Q: The target is a DUF3077 domain-containing protein from Pseudomonas, with this sequence: MNTLSQVFTQPSTFGQTTSGAPLYSVQAGLPLSEVLEQVAINLDNAAVLCAETVDADLQTGRSMNQIIAQLVEASRGLIDAALDGCNHPGHLLDEVL

The starting nanobody, numbered sequentially along its chain, is: QVQLVESGGGLVQAGGSLRLSCAASGFTSSLRTDRWYRQAPGKEREWVAAIIVGIGFTYYADSVKGRFTISRDNAKNTVYLQMNSLKPEDTAVYYCNVVEYYSIYDPIQYWGQGTQVTVSA

Here is the predicted structure of the unmutated complex.
């Protein structure tokens, strides 16, 4: 059994509506390994978008940059939720059982 | 080994449609951009369309916007170019191109052999 599979996310928000309310939330209870896989995918896609901006026209390049920013923001939210989970390990339920 | 196999070219009258396919195999990464290029006789090869595989973002050369659509079937690892409202100016050899990334500074490109598209007036 892998002890890293015992780390689960705590909730973390990112993004804002025009009124300043949180737009997105990372669900609690996601396994660390699944979060890390998604972050790696997001960052790889952001890197591909960065490479594609070199030859894009201005409007296309701006659209790509917006998607890059969204992927980076979501990745940070996922990492924050995982880090919070590391600081609040799943063993907090062991005192009941 | 990486292989790209194009198909779907042919002769079509102006205003007609064709769908090109490029079947890809041998890739080890999903971090790819699939592209179509074309080369008319006596001209330089020019970019036509691209799709970023992981997110499905598409973009096009101005000369084909609204007429051509790039898409892919992920299960078949096949990219398509639907060409509508074809013009004689679209006559060219069309090439499938795949860029595989390890980083933004380390791309590897692969090219197909091309498929002829001829649009008669």
């Amino acid at each position: 059994m892998n002890t890293l599979s015992q780390v689960f996310t705590q909730p973390s928000t990112f993004g804002q509506t025009t009124s300043g309310a949180p737009l997105y939330s990372v669900q609690a209870g996601l396994p660390l390994s699944e979060v890390l896989e998604q972050v790696a995918i997001n960052l790889d896609n952001a890197a591909v978008l960065c490479a594609e901006t070199v030859d894009a026209d201005l409007q296309t390049g701006r659209s790509m940059n917006q998607i890059i920013a969204q992927l980076v923001e979501a990745s940070r939210g996922l990492i924050d939720a995982a880090l919070d989970g590391c600081n609040h390990p799943g063993h907090l339920l062991d005192e009941v059982l | 080994q990486v292989q790209l196999v194009e198909s779907g070219g042919g002769l079509v009258q102006a205003g007609g449609s064709l769908r090109l396919s490029c079947a890809a195999s041998g890739f080890t990464s999903s971090l790819r951009t699939d592209r179509w290029y074309r080369q008319a006789p006596g001209k330089e090869r020019e970019w036509v369309a691209a799709i970023i595989v992981g997110i499905g973002f598409t973009y096009y050369a101005d000369s084909v916007k609204g007429r051509f659509t790039i898409s892919r079937d992920n299960a078949k690892n096949t990219v398509y170019l639907q060409m509508n409202s074809l013009k004689p100016e679209d006559t060219a050899v069309y090439y499938c191109n795949v860029v595989e990334y390890y980083s933004i500074y380390d791309p590897i490109q692969y090219w197909g052999q091309g498929t002829q598209v001829t649009v008669s007036a």

A: All structures and binding outcomes here are computed from models of the complex, not measured.

Q: What happens to binding if we go with I55V?

A: It is predicted to improve, so this variant becomes the current lead. In CDR2, valine rests against the target's Asn45 and Leu49 just as isoleucine does. The shorter hydrophobic branch may fit more comfortably, but the contacts alone don't explain the gain.

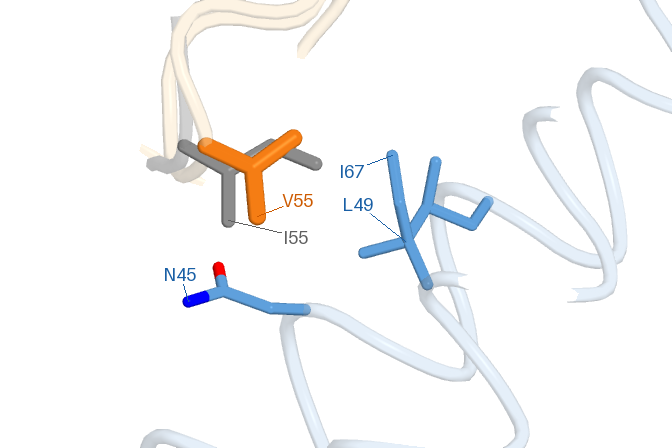
I55V beside target Asn45, Leu49 and Ile67, with the old side chain gray, the new one orange and target residues blue. These views use one predicted model apiece and draw its polar contacts as dashes; some don't hold up in repeat predictions, and the text doesn't count them.

Q: Is I104A something I'd regret ordering, binding-wise?

A: Not really; predicted binding is about the same, and the lead stays. Ile104 in CDR3 lies against target Ala47 and Ala51, while alanine only grazes Ala47. That packing seems to contribute little.

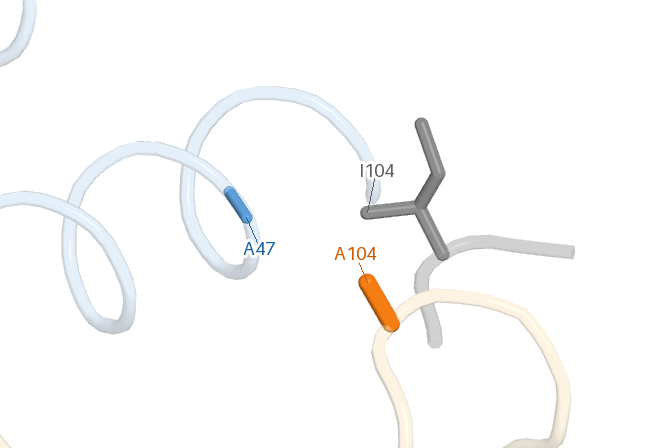
I104A near target Ala47, with the old binder laid onto the new pose.

Q: Does the L31N variant show enhanced affinity over the current lead?

A: Yes, the predicted affinity is enhanced, and Asn31 is carried forward. Leucine at this CDR1 position touches target Asp44 and Val48; asparagine stays against Asp44 and hydrogen-bonds to it. A smaller, polar side chain may suit that acidic neighbor better than a greasy one.

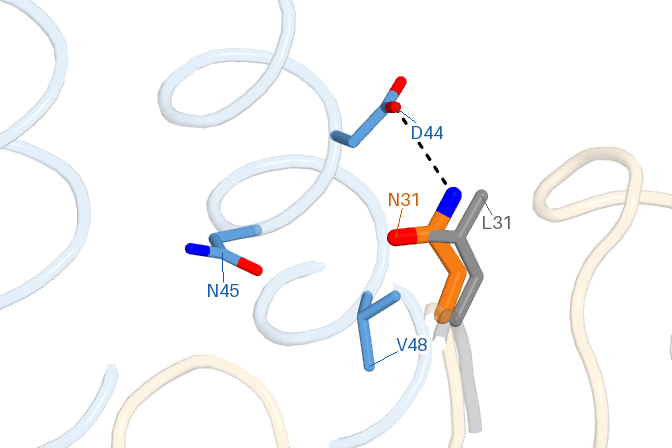
L31N beside target Asp44, Asn45 and Val48.

Q: What happens with T33D?

A: Predicted binding gets far weaker, so the lead keeps threonine. Thr33 in CDR1 nestles against target Glu52 and hydrogen-bonds to it, while the variant has no reliable placement on the target. Aspartate would plausibly lose that bond and set one negative charge against another.

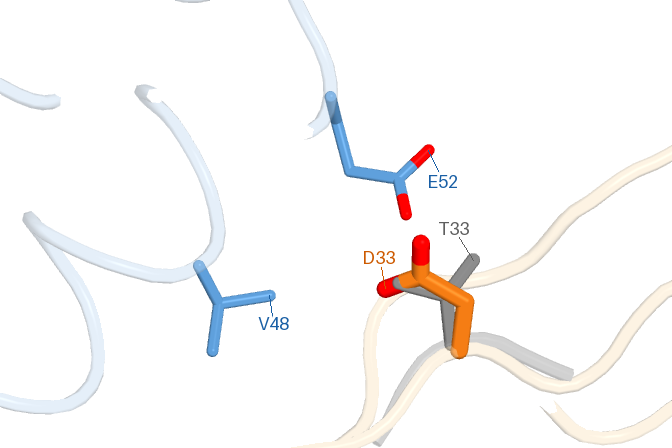
T33D laid onto the earlier design's pose, near target Val48 and Glu52.

Q: Would I regret ordering T33I?

A: Probably; predicted binding is far worse, and the lead stays. Again no convincing complex emerges. Isoleucine keeps threonine's branching but is larger and lacks the hydroxyl that bonds to target Glu52, suggesting that charge repulsion is not the only hazard here.

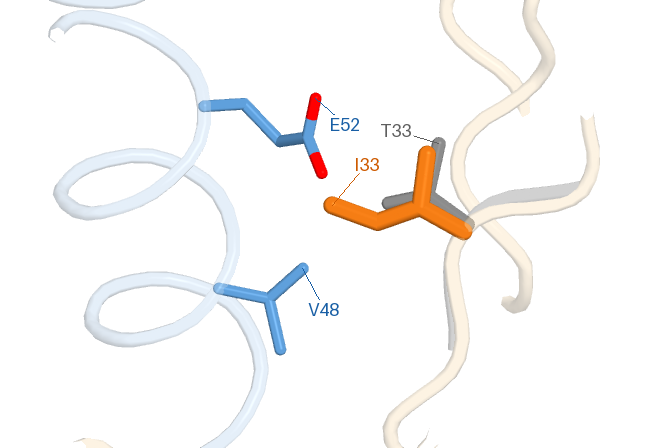
T33I laid onto the earlier design's pose, near target Val48 and Glu52.

Q: Does P107G enhance affinity over the current lead?

A: No, it is predicted to be comparable, and proline stays. Neither residue at this CDR3 position makes lasting contact with the target. The binder's Ile104 loses its contact with target Ala51, at no apparent cost.

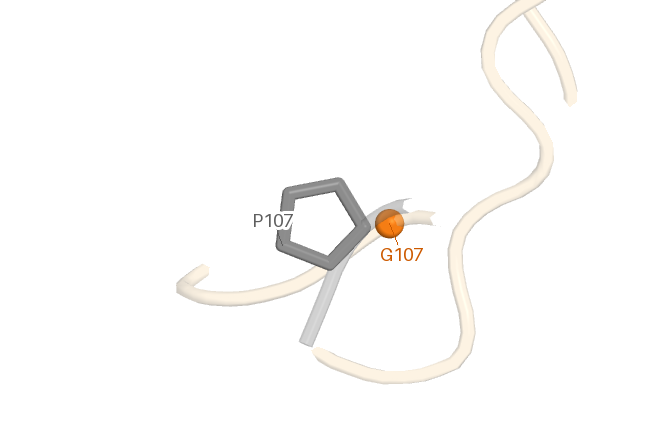
P107G, with no target residue close enough to be drawn.

Q: What does I108T do to binding?

A: Nothing much in the predictions, so it isn't kept. Neither isoleucine nor threonine at this CDR3 position steadily engages the target, which may be why added polarity matters little.

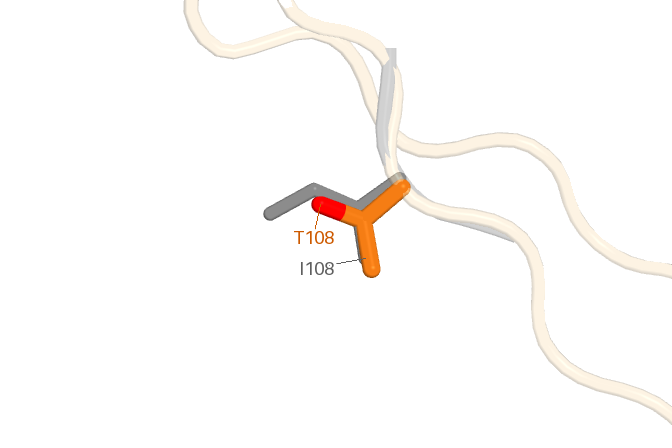
I108T, with no target residue near enough to show.

Q: Is S30D/Y59W an order I'd regret?

A: No, predicted binding improves, and both replacements enter the lead. Position 30 in CDR1 has no stable target contact as serine or aspartate. In CDR2, Tyr59 hydrogen-bonds to target Glu52 and leans on Thr60 and Met64; tryptophan gives up the bond but lies against all three. Its broader ring may cover this patch better, though this variant alone can't separate the two replacements.

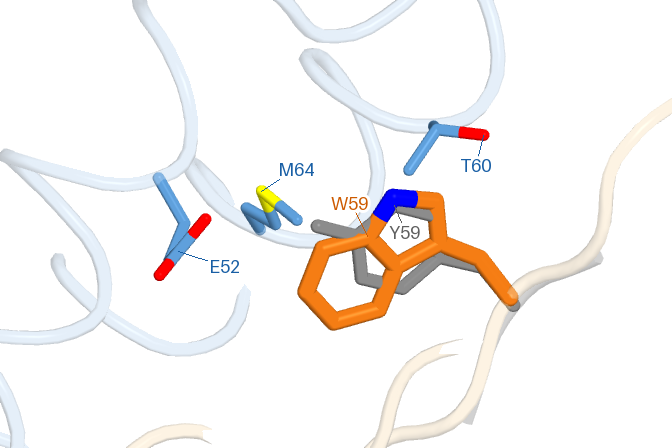
Y59W beside target Glu52, Thr60 and Met64.

Q: Does P107G show enhanced affinity on this new lead?

A: No, the prediction is again comparable, and it isn't adopted. Position 107 still has no consistent target contact. The backbone of the binder's Gly54 gains a hydrogen bond to target Asn45, without evident benefit.

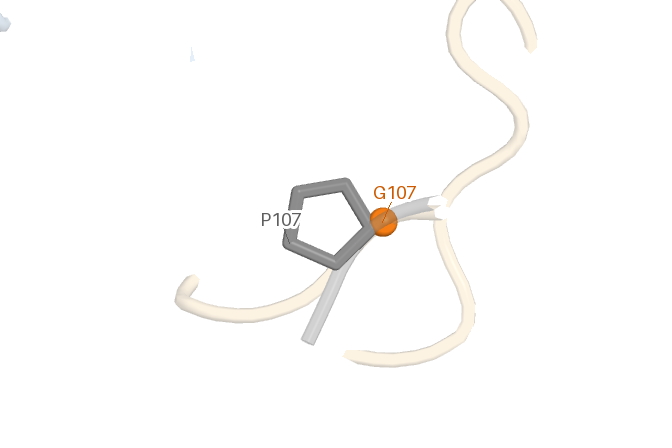
P107G in the new lead, with no target residue close enough to be drawn.

Q: What happens to binding if we go with I52L?

A: It is predicted to get far weaker, so isoleucine stays. The binder's Ile52 in CDR2 sits against target Leu49 and Glu52, whereas leucine meets Val48 and Leu49. The binder's Val55 also loses Leu49, and its framework Asp62 comes near the like-charged target Asp57. Since the two isomers are similarly hydrophobic, shape probably matters here.

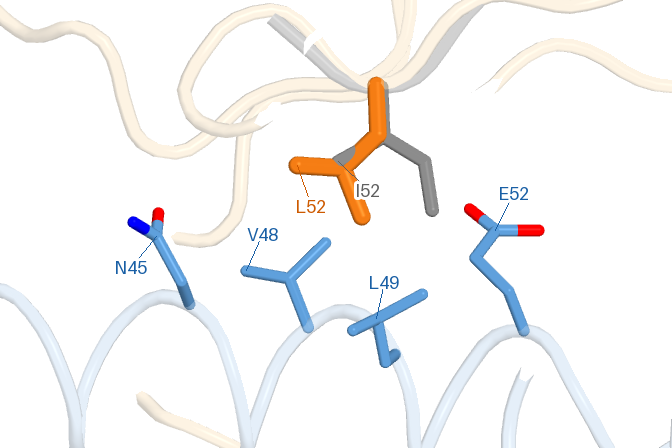
I52L among target Asn45, Val48, Leu49 and Glu52.

Q: Would I regret ordering W59Y?

A: Probably; predicted binding gets worse, and Trp59 stays. Tyrosine restores the hydrogen bond to target Glu52 and keeps Thr60 and Met64, but loses tryptophan's packing against Glu52. The binder's Asp62 again approaches target Asp57. With Asp30 still in place, this isolates tryptophan's benefit and suggests that broad packing outweighs that hydrogen bond.

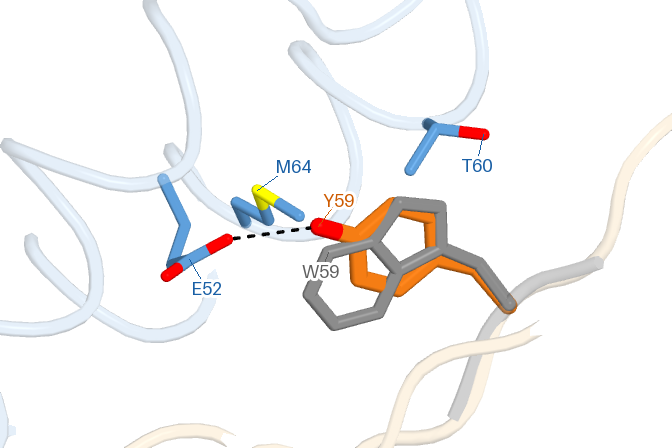
W59Y beside target Glu52, Thr60 and Met64.

Q: Does the Y105F variant show enhanced affinity?

A: No, computed affinity is comparable, and the lead is unchanged. Neither ring at this CDR3 position reliably touches the target, so the hydroxyl appears dispensable.

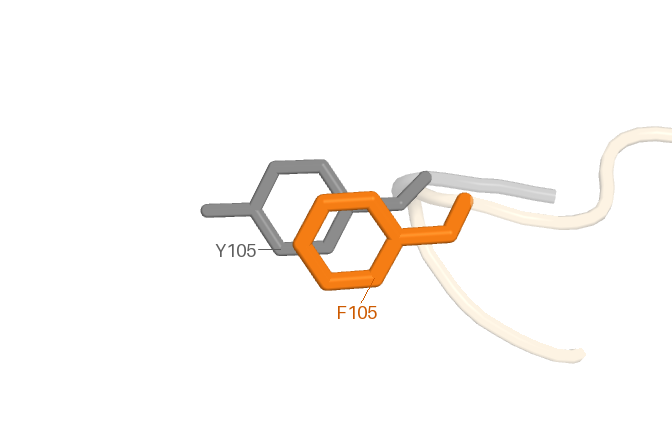
Y105F, with no target residue near enough to show.

Q: What happens with T33H?

A: Predicted binding gets far weaker, and Thr33 stays. The model finds no dependable way to dock the variant. Histidine can donate a hydrogen bond, but its ring is probably too bulky for threonine's place against target Glu52.

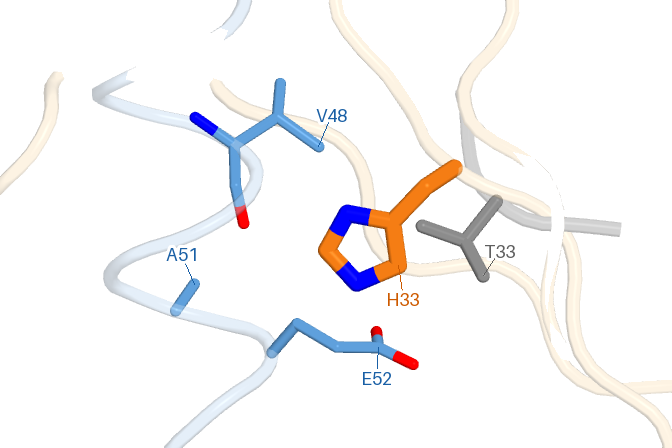
T33H near target Val48, Ala51 and Glu52.

Q: Is Y102R something I'd regret ordering?

A: Not really; predicted binding is roughly unchanged, and the lead stays. Tyr102 in CDR3 has no lasting target contact, and arginine finds none either, despite the acidic residues at this site.

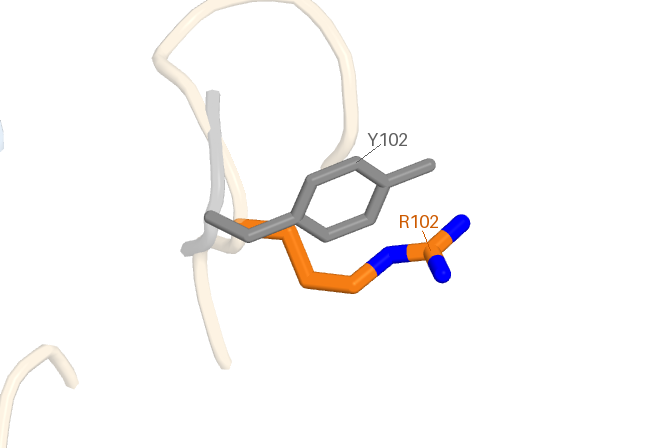
Y102R, with no target residue close enough to be drawn.

Q: Does combining them as Y102R/I104A enhance affinity?

A: No, it is predicted to be comparable, and neither is kept. Position 102 still has no steady partner, and Ala104 only brushes target Ala47 and Ala51, where isoleucine packs. This agrees with each replacement alone.

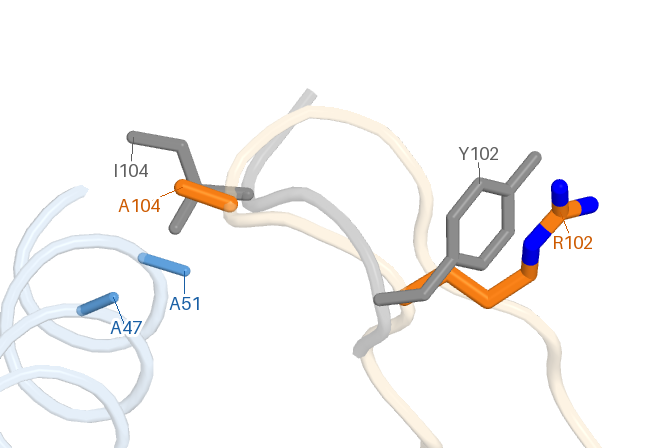
Y102R/I104A, with target Ala47 and Ala51.

Q: What happens to binding if we go with N31D?

A: Little changes in the predictions, so Asn31 stays. In the current lead, asparagine touches target Asp44 and Val48 without its earlier hydrogen bond. Aspartate keeps both contacts while placing a negative charge near Asp44. The contacts don't reveal why that is tolerated.

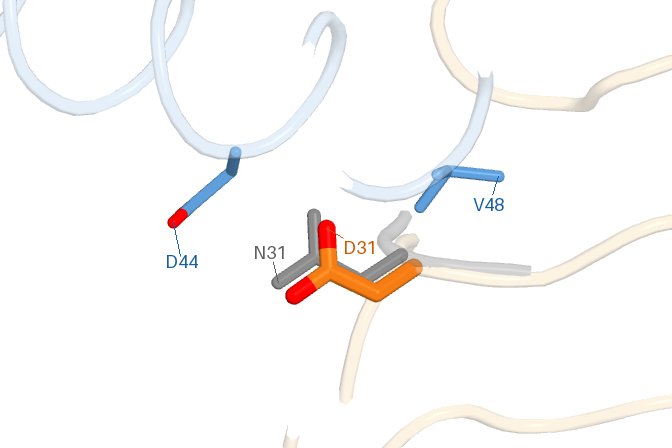
N31D beside target Asp44 and Val48.

Q: Would I regret ordering N31S?

A: Not really; predicted binding is about the same, and the lead stays. Serine only skims target Asp44 and Val48, where asparagine rests against both. The earlier gain may therefore owe more to removing leucine than to any particular bond.

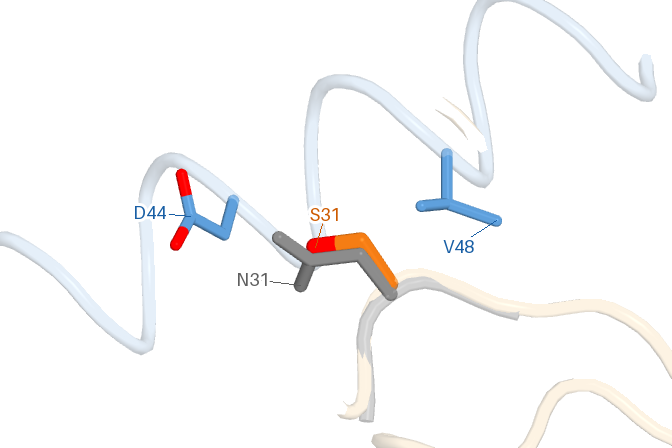
N31S near target Asp44 and Val48.

Q: Does V55Q show enhanced affinity over the current lead?

A: No, predicted affinity is greatly diminished, so valine stays. Val55 fits against target Asn45 and Leu49, while the variant has no trustworthy bound arrangement. Glutamine is probably too long and polar for a spot that favors valine even over isoleucine.

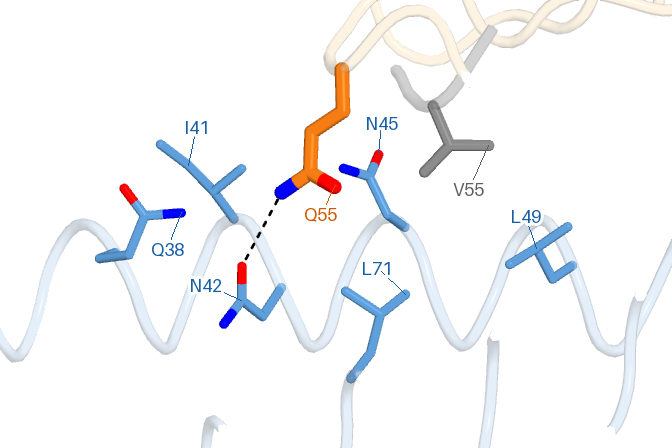
V55Q with nearby target residues, including Asn42, Asn45, Leu49 and Leu71.

Q: What happens with I52Y?

A: Predicted binding gets far weaker, and the binder's Ile52 stays. Its contacts with target Leu49 and Glu52 give way to an uncertain complex. A large ring probably can't fit where even leucine disturbs the packing.

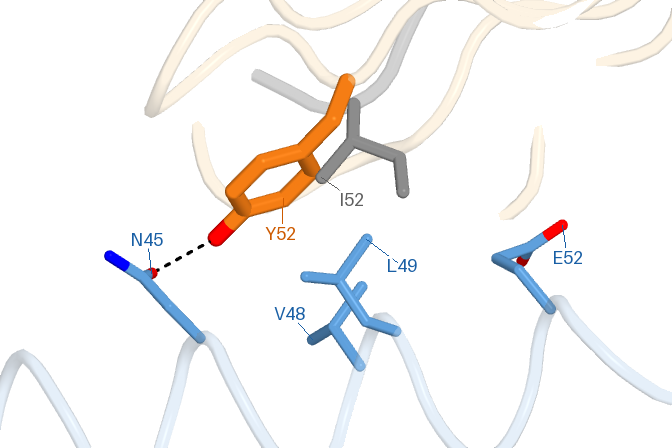
I52Y among target Asn45, Val48, Leu49 and Glu52.

Q: Which design comes out best overall?

A: The one carrying S30D/L31N/I55V/Y59W. It is predicted to bind far better than the start, with moderate confidence in its modeled interface. Its sequence is: QVQLVESGGGLVQAGGSLRLSCAASGFTSDNRTDRWYRQAPGKEREWVAAIIVGVGFTWYADSVKGRFTISRDNAKNTVYLQMNSLKPEDTAVYYCNVVEYYSIYDPIQYWGQGTQVTVSA

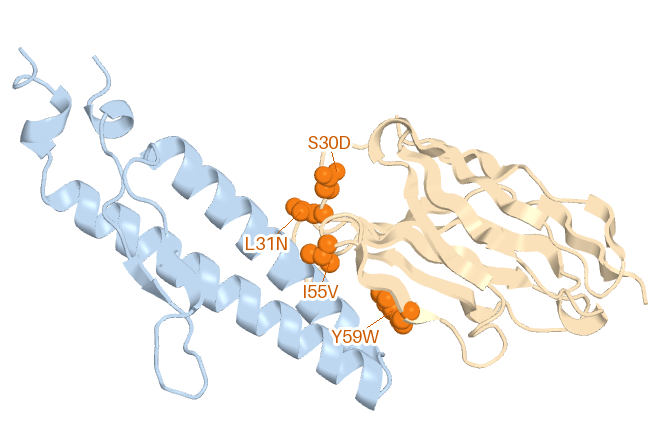
The whole final complex, with the target pale blue, the binder pale orange and side chains that differ from the start as orange spheres.

Q: What does this target want from a binder?

A: The predictions favor a close fit to its helical surface, centered on target Glu52. The binder's Thr33 and Tyr101 hydrogen-bond to that glutamate, and Arg35 forms a salt bridge with it. Position 33 appears to need threonine's small size and hydroxyl; Arg35 and Tyr101 are never varied, so their importance is inferred from contacts alone.

Around target Leu49, the predictions favor compact, branched hydrophobic side chains: isoleucine at binder position 52 and valine at 55. Aromatic rings cover the patch around target Thr60 and Met64, with tryptophan preferred to tyrosine at binder position 59 and the untested Phe57 also reaching target Ser63 and Ile67. Beside target Asp44, a small polar residue at binder position 31 is favored over leucine.

Binder positions 102, 104, 105, 107 and 108 tolerate the replacements tried, and Asp30 has no demonstrated benefit of its own. The predictions warn against acidic, greasy or bulky replacements at binder position 33, a different shape at 52, and a long polar side chain at 55.